# Tuning a nanobody against the sulfur carrier ThiS

The surface this nanobody covered was a run of beta strands, the loops beside them and the edge of a helix, with greasy side chains lying among polar and charged ones. It belongs to ThiS, a small sulfur carrier protein from Actinomycetes.

The target sequence: MKPSPDTVRTGPAVSVNGETRSLARDTTLAELVATLSASPSGVAAAVNESVVPRGEWHRTTLTDGDRVEVLTAVQGG

The starting nanobody: QVQLVETGGGLVQPGGSLRLSCTASGFILSHSILTWYRQAPGKQRELVAVIDTGDGSANYTDSVRGRFTISRDNTKNMVYLQMNSLKPEDTAVYYCNVWGPNSWGQGTQVTVSS

Computed backbone of the complex, before any changes:
Amino acid sequence: MKPSPDTVRTGPAVSVNGETRSLARDTTLAELVATLSASPSGVAAAVNESVVPRGEWHRTTLTDGDRVEVLTAVQGG
Amino acid sequence: QVQLVETGGGLVQPGGSLRLSCTASGFILSHSILTWYRQAPGKQRELVAVIDTGDGSANYTDSVRGRFTISRDNTKNMVYLQMNSLKPEDTAVYYCNVWGPNSWGQGTQVTVSS
């Protein structure tokens, strides 16, 4: 089935801090974090209960069903 | 073979403090990412704090920020979690974990009883 709005599936669905998010194919953890935090300083990210070092984010591709947790340096709300 | 051993848990009253230790053997922590997770009964394991043992930078989940401090002692191959101003909702088994080997220990029970 070729691209149409209803059937385009380009990547995984993951959980981000408890909320489901559909991602483009080959989305990296670096790209996901960039959508969640304006400042990369003081951010930590874990995939499936394994924290990923910042230097590894760019080569960490997210898989359907992954559980992602992001800790930001954002001061409380 | 990598082993992580958590110690320092116990029973404490609200407002109290505990210091957890994570000791690694079979692996040198000095250029690692070490994480404290906790799991309360009936809940998923929750990320609490992270330290990069190479540069000492640390991150915390919002519910513990300002109360918990993660630190390292690379000469002893250890990482600590200082927990102050403890609340009943902090009751859980606390686990340390390292990136790479992705090993988990038995955990250490922290109980904050009101």

All structures and outcomes here are a structural model's predictions, plausible but never checked by experiment.

A script chose the changes, and each mutant was compared with the working design, meaning the best one up to that point. At first that was the starting nanobody, which had no reliable modelled position on ThiS. Every change was made on the binder, whose residues are numbered straight along the chain rather than by an antibody scheme.

## Asparagine in place of Thr35

Asparagine in place of Thr35, in CDR1, was a predicted regression from the working design. Both side chains are small and polar, though asparagine trades threonine's methyl and hydroxyl for an amide. Neither version settled on the target, so no contacts could explain the drop.

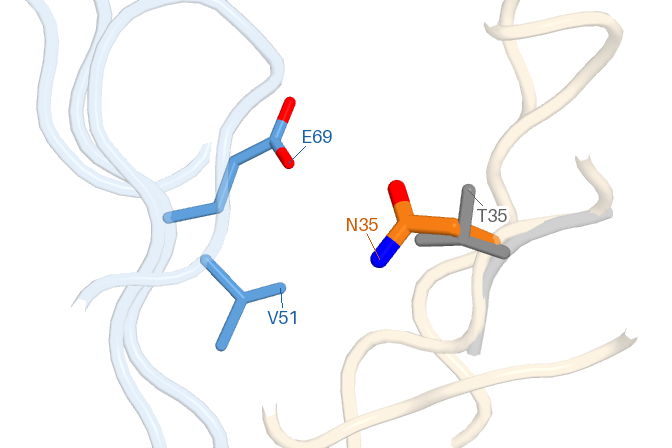
Asparagine in place of Thr35 near the target's Val51 and Glu69, with the old binder laid onto the new pose (old side chain gray, new one orange, target blue). Each close-up shows one of several predicted models, with close polar atoms joined by dashes; the text follows the consensus of the predictions, so the two can differ.

## Glycine in place of Asn59

For glycine in place of Asn59, in CDR2, the predicted call was reduced binding. Glycine removes the side chain and loosens the backbone. The binder's placement was uncertain before and after, which left the cause open.

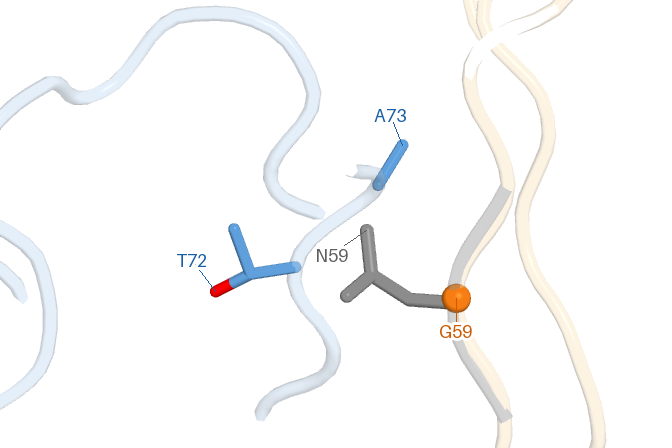
Glycine in place of Asn59 near the target's Thr72 and Ala73, with the old binder laid onto the new pose.

## Tryptophan in place of Val50

With tryptophan in place of Val50, also in CDR2, engagement with the target likely faded. A large ring system can bury plenty of surface, but only where there is room for it. Here it produced no dependable pose.

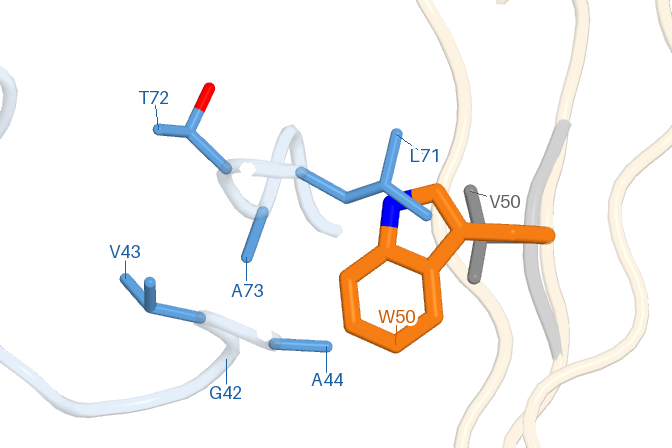
Tryptophan in place of Val50 near the target's Ala44 and Leu71, with the old binder laid onto the new pose.

## Tyrosine in place of Val50

With tyrosine in place of Val50, predicted affinity decreased relative to the working design. Two aromatics had now fared worse than valine, perhaps because of their bulk, though without a trustworthy complex that remained a guess.

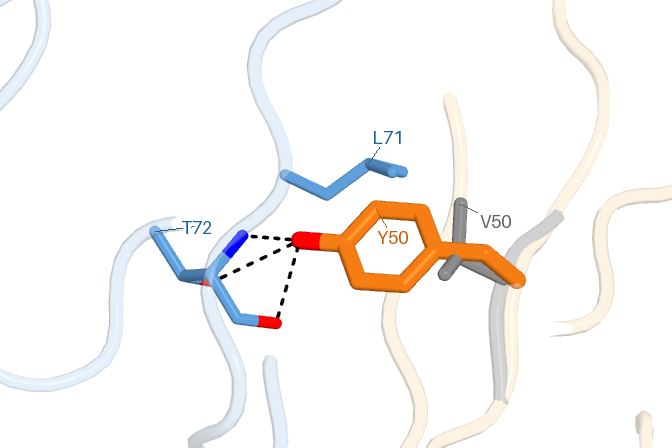
Tyrosine in place of Val50 near the target's Leu71 and Thr72, with the old binder laid onto the new pose.

## Phenylalanine in place of Ile33

Phenylalanine in place of Ile33, in CDR1, came out about level with the working design in the prediction. Exchanging one hydrophobic side chain for a larger, flatter one left the binder's position just as unresolved, and isoleucine stayed.

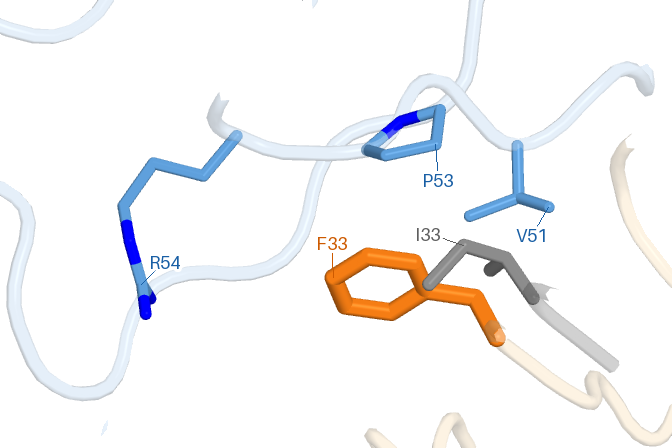
Phenylalanine in place of Ile33, with the target's Val51, Pro53 and Arg54.

## Valine in place of Asn59

For valine in place of Asn59, the predicted call was enhanced binding. The nanobody now took up a defined position, with Val59 resting against the target's Gly42, Ala44, Leu71 and Thr72. That patch is largely nonpolar, and a compact, branched hydrocarbon probably suited it better than an amide. This mutant became the working design.

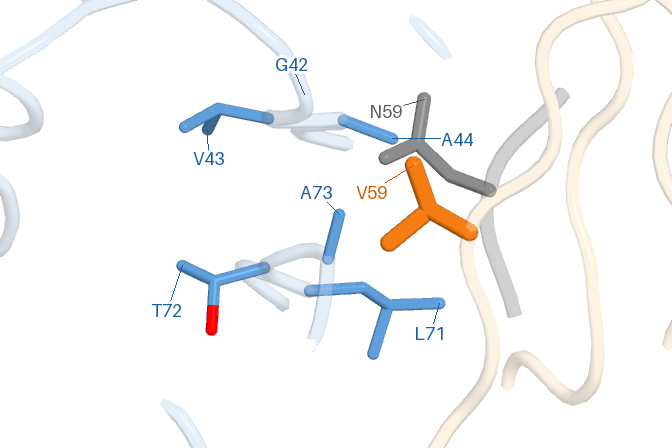
Valine in place of Asn59, with the target's Gly42, Ala44, Leu71 and Thr72.

## Leucine in place of Thr35

With leucine in place of Thr35, engagement with the target likely fell sharply. Threonine had sat against the target's Val51, whereas the mutant could no longer be placed with confidence. Leucine might seem a natural partner for valine, but it reaches farther than threonine, and the space may have been too tight.

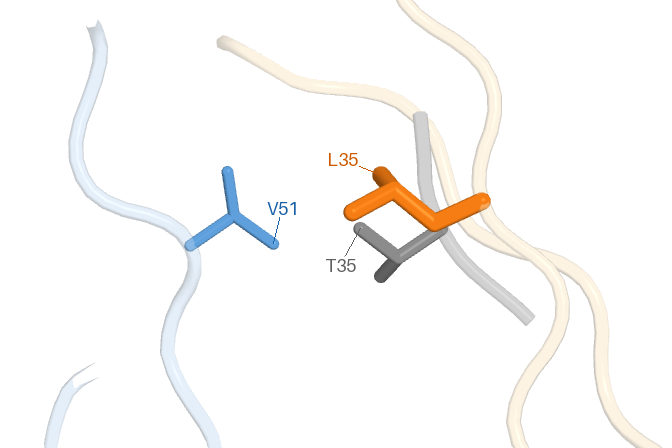
Leucine in place of Thr35, with the target's Val51.

## Tyrosine in place of Trp99

With tyrosine in place of Trp99, in CDR3, predicted affinity increased relative to the working design. Tryptophan had touched the target's Val51, Pro53 and Glu56. Tyrosine kept Val51 and Pro53 but not Glu56, and the binder's Val50 also lost touch with the target's Val51.

Lost contacts do not explain a gain, though the smaller ring may have fitted the valine and proline more comfortably. Tyr99 was carried forward alongside Val59.

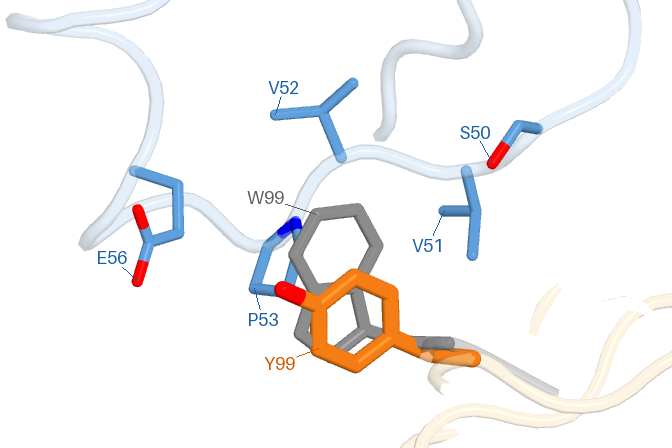
Tyrosine in place of Trp99, with the target's Val51, Pro53 and Glu56.

## Glycine in place of Leu34

Glycine in place of Leu34, in CDR1, was a large predicted improvement on the working design. Neither residue made lasting contact with ThiS, so the effect was presumably indirect.

This side chain usually points into a nanobody's core. Removing it may have let its neighbours, Ile33 and Thr35, sit differently against the target, although such a change could also cost folding stability. Gly34 joined the working design.

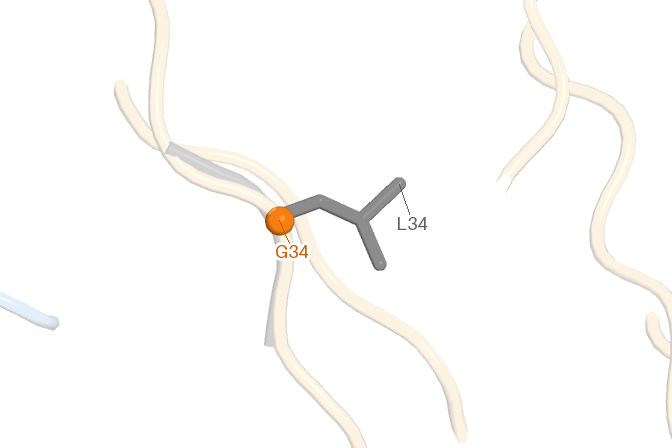
Glycine in place of Leu34, with no target residue close enough to be drawn.

## Aspartate in place of His31

For aspartate in place of His31, the predicted call was essentially unchanged binding. Neither side chain held a contact with the target, so the new negative charge in CDR1 apparently had little to attract or repel. Histidine was retained.

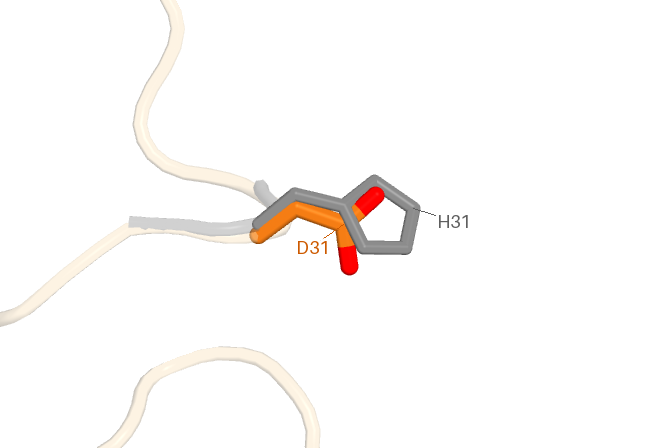
Aspartate in place of His31, with no target residue close enough to be drawn.

## Threonine in place of Ile28

With threonine in place of Ile28, engagement with the target likely remained steady. This CDR1 position also stayed clear of ThiS, which probably explains why making it smaller and more polar mattered so little. The change was not kept.

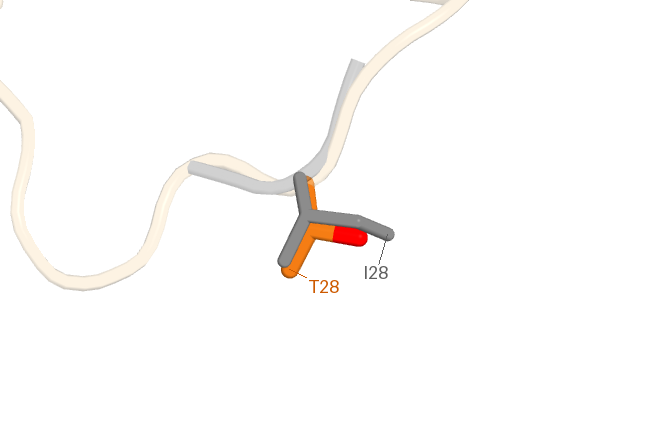
Threonine in place of Ile28, with no target residue close enough to be drawn.

## Arginine in place of Tyr99

With arginine in place of Tyr99, predicted affinity fell below that of the working design. Arginine kept the contact with the target's Pro53 and formed a salt bridge to its Glu56, but gave up its Val51. Elsewhere, the binder's Val50 regained that valine, while the binder's Arg45 stopped packing against the target's Glu49.

An exposed salt bridge competes with water, and this one seemingly could not repay the loss of the ring.

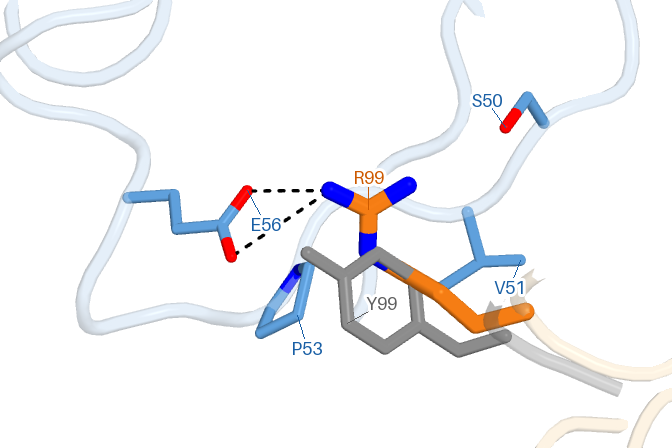
Arginine in place of Tyr99, with the target's Val51, Pro53 and Glu56.

## Arginine in place of Thr35

Arginine in place of Thr35 was a large predicted regression from the working design. Threonine's close fit against the target's Val51 gave way to no reliable pose at all. As with leucine, length was a plausible problem, here compounded by a charge next to a hydrophobic partner.

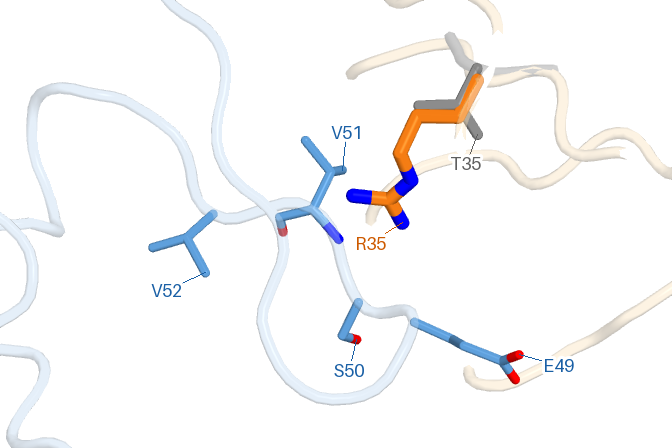
Arginine in place of Thr35 near the target's Glu49, Ser50 and Val51, with the mutant laid onto the earlier design's pose.

## Asparagine in place of Tyr99

For asparagine in place of Tyr99, the predicted call was reduced binding. Where tyrosine had covered the target's Val51 and Pro53, the short amide found no steady partner. The binder's Ile33 also came off the target's Pro53, while its Pro101 picked up the target's Ser50. That new contact apparently did not make up for uncovering the proline.

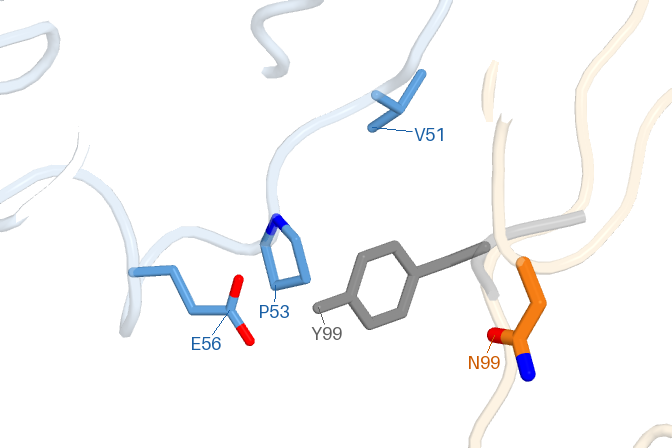
Asparagine in place of Tyr99, with the target's Val51, Pro53 and Glu56.

## Asparagine in place of Val59

With asparagine in place of Val59, restoring the original residue, engagement with the target likely weakened. Asparagine still touched the target's Ala44 and Leu71, but exchanged Gly42 for Val43, and the binder's Tyr99 gained a hydrogen bond to the target's Glu56.

The pose survived this time, so valine was no longer essential to it. The drop may reflect the cost of pulling an amide out of water and onto a greasy surface.

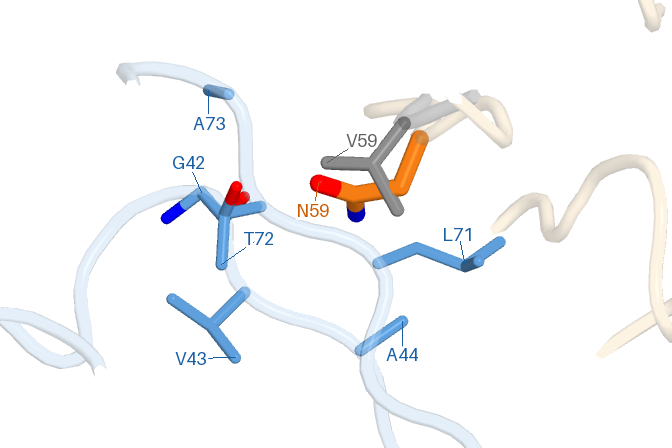
Asparagine in place of Val59, with the target's Gly42, Val43, Ala44 and Leu71.

## Proline in place of Thr35

With proline in place of Thr35, predicted affinity decreased relative to the working design. Proline kept the contact with the target's Val51, but its surroundings shifted. The binder's Ile33 lost the target's Val51 and Pro53, and its Arg45 no longer packed against the target's Glu49. In return, the binder's Leu47 reached Val51, and its Gly100 made a backbone hydrogen bond to the target's Ser50.

Proline seemed small enough to fit, but its rigid backbone, with no amide hydrogen, may have distorted this stretch.

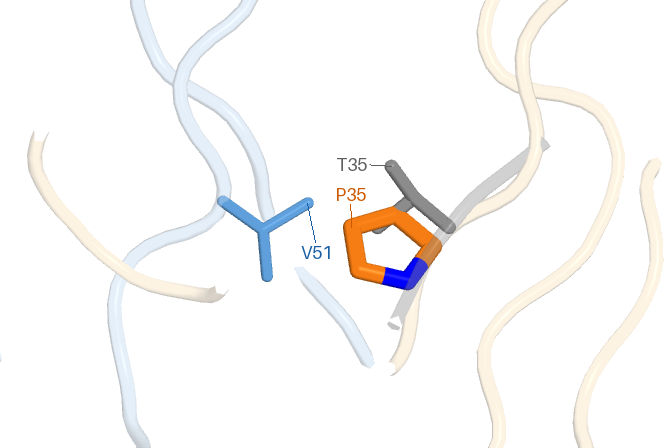
Proline in place of Thr35, with the target's Val51.

## Threonine in place of Val59

Threonine in place of Val59 was, by prediction, about even with the working design. It held the target's Ala44 and Leu71, let go of Gly42, and added Thr72 and Ala73. Threonine has nearly valine's shape, with a hydroxyl for one methyl, which suggests that a small branched side chain mattered more than a purely nonpolar one. Valine stayed.

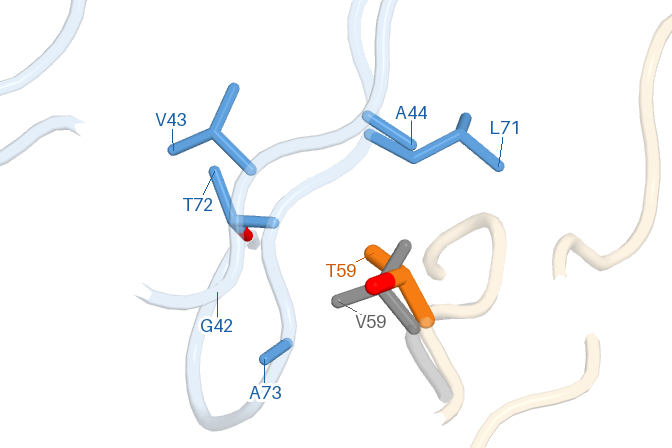
Threonine in place of Val59, with the target's Ala44, Leu71, Thr72 and Ala73.

## Alanine in place of Tyr99

For alanine in place of Tyr99, the predicted call was weaker binding. The lone methyl group only grazed the target's Val51 and fell short of its Pro53, both of which tyrosine had covered. Being nonpolar was apparently not enough without the ring's breadth.

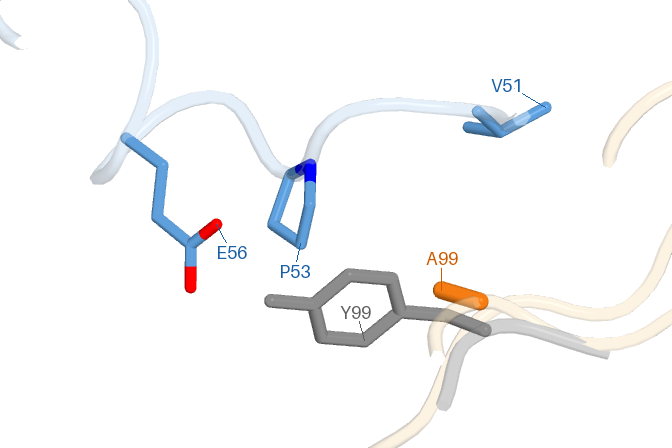
Alanine in place of Tyr99, with the target's Val51, Pro53 and Glu56.

## Methionine in place of Tyr99

With methionine in place of Tyr99, engagement with the target likely faded a great deal. Methionine held neither the target's Val51 nor its Pro53, and the binder's Arg45 lost its packing against the target's Glu49. A flexible chain may be a poor substitute for a flat, rigid ring, though the contacts did not fully explain why the loss was so large.

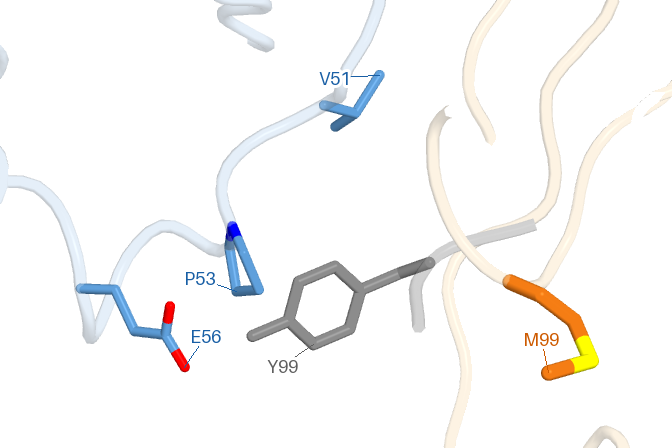
Methionine in place of Tyr99, with the target's Val51, Pro53 and Glu56.

## The design that emerged

The best design overall carried valine in place of Asn59, tyrosine in place of Trp99 and glycine in place of Leu34. It was predicted to bind far better than the starting nanobody, with moderate confidence in the modelled interface.

Its sequence: QVQLVETGGGLVQPGGSLRLSCTASGFILSHSIGTWYRQAPGKQRELVAVIDTGDGSAVYTDSVRGRFTISRDNTKNMVYLQMNSLKPEDTAVYYCNVYGPNSWGQGTQVTVSS

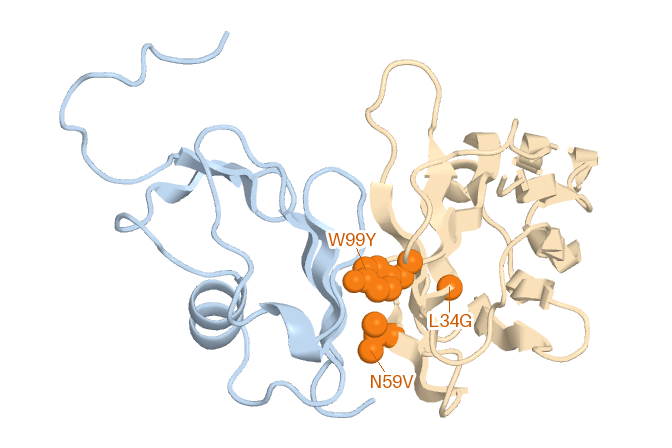
The whole final complex, with the target pale blue, the binder pale orange and the side chains that differ from the start shown as orange spheres.

## What ThiS wants from a binder

The predictions favored covering two mostly nonpolar patches. At the target's Val51 and Pro53, the binder's Tyr99 and Ile33 lay against both residues, and its Thr35 against the valine. Position 99 did best with an aromatic ring, tyrosine ahead of tryptophan, while position 35 preferred compact threonine to every alternative tried.

The second patch, the target's Gly42, Ala44 and Leu71, favored a small branched residue at binder position 59, either valine or threonine. The binder's Val50 also rested on the target's Ala44.

The nanobody's framework, which was never varied, supplied the rest. Its Tyr37, Arg45 and Trp104 surrounded the target's Glu49, with a backbone hydrogen bond from the tyrosine and a salt bridge from the arginine. The binder's Gln44 and Arg45 met the target's Arg67, its Leu47 met Glu69 and Leu71, its Thr61 touched Leu71, and its Arg65 hydrogen-bonded to the backbone of Thr72.

Away from the interface, the predictions strongly favored glycine at binder position 34 and were indifferent to the changes tried at 28 and 31. They argued against long side chains, proline or asparagine at 35, asparagine or glycine at 59 and, more tentatively, large aromatics at 50. At 99, they favored keeping the ring, even over a salt bridge to the target's Glu56.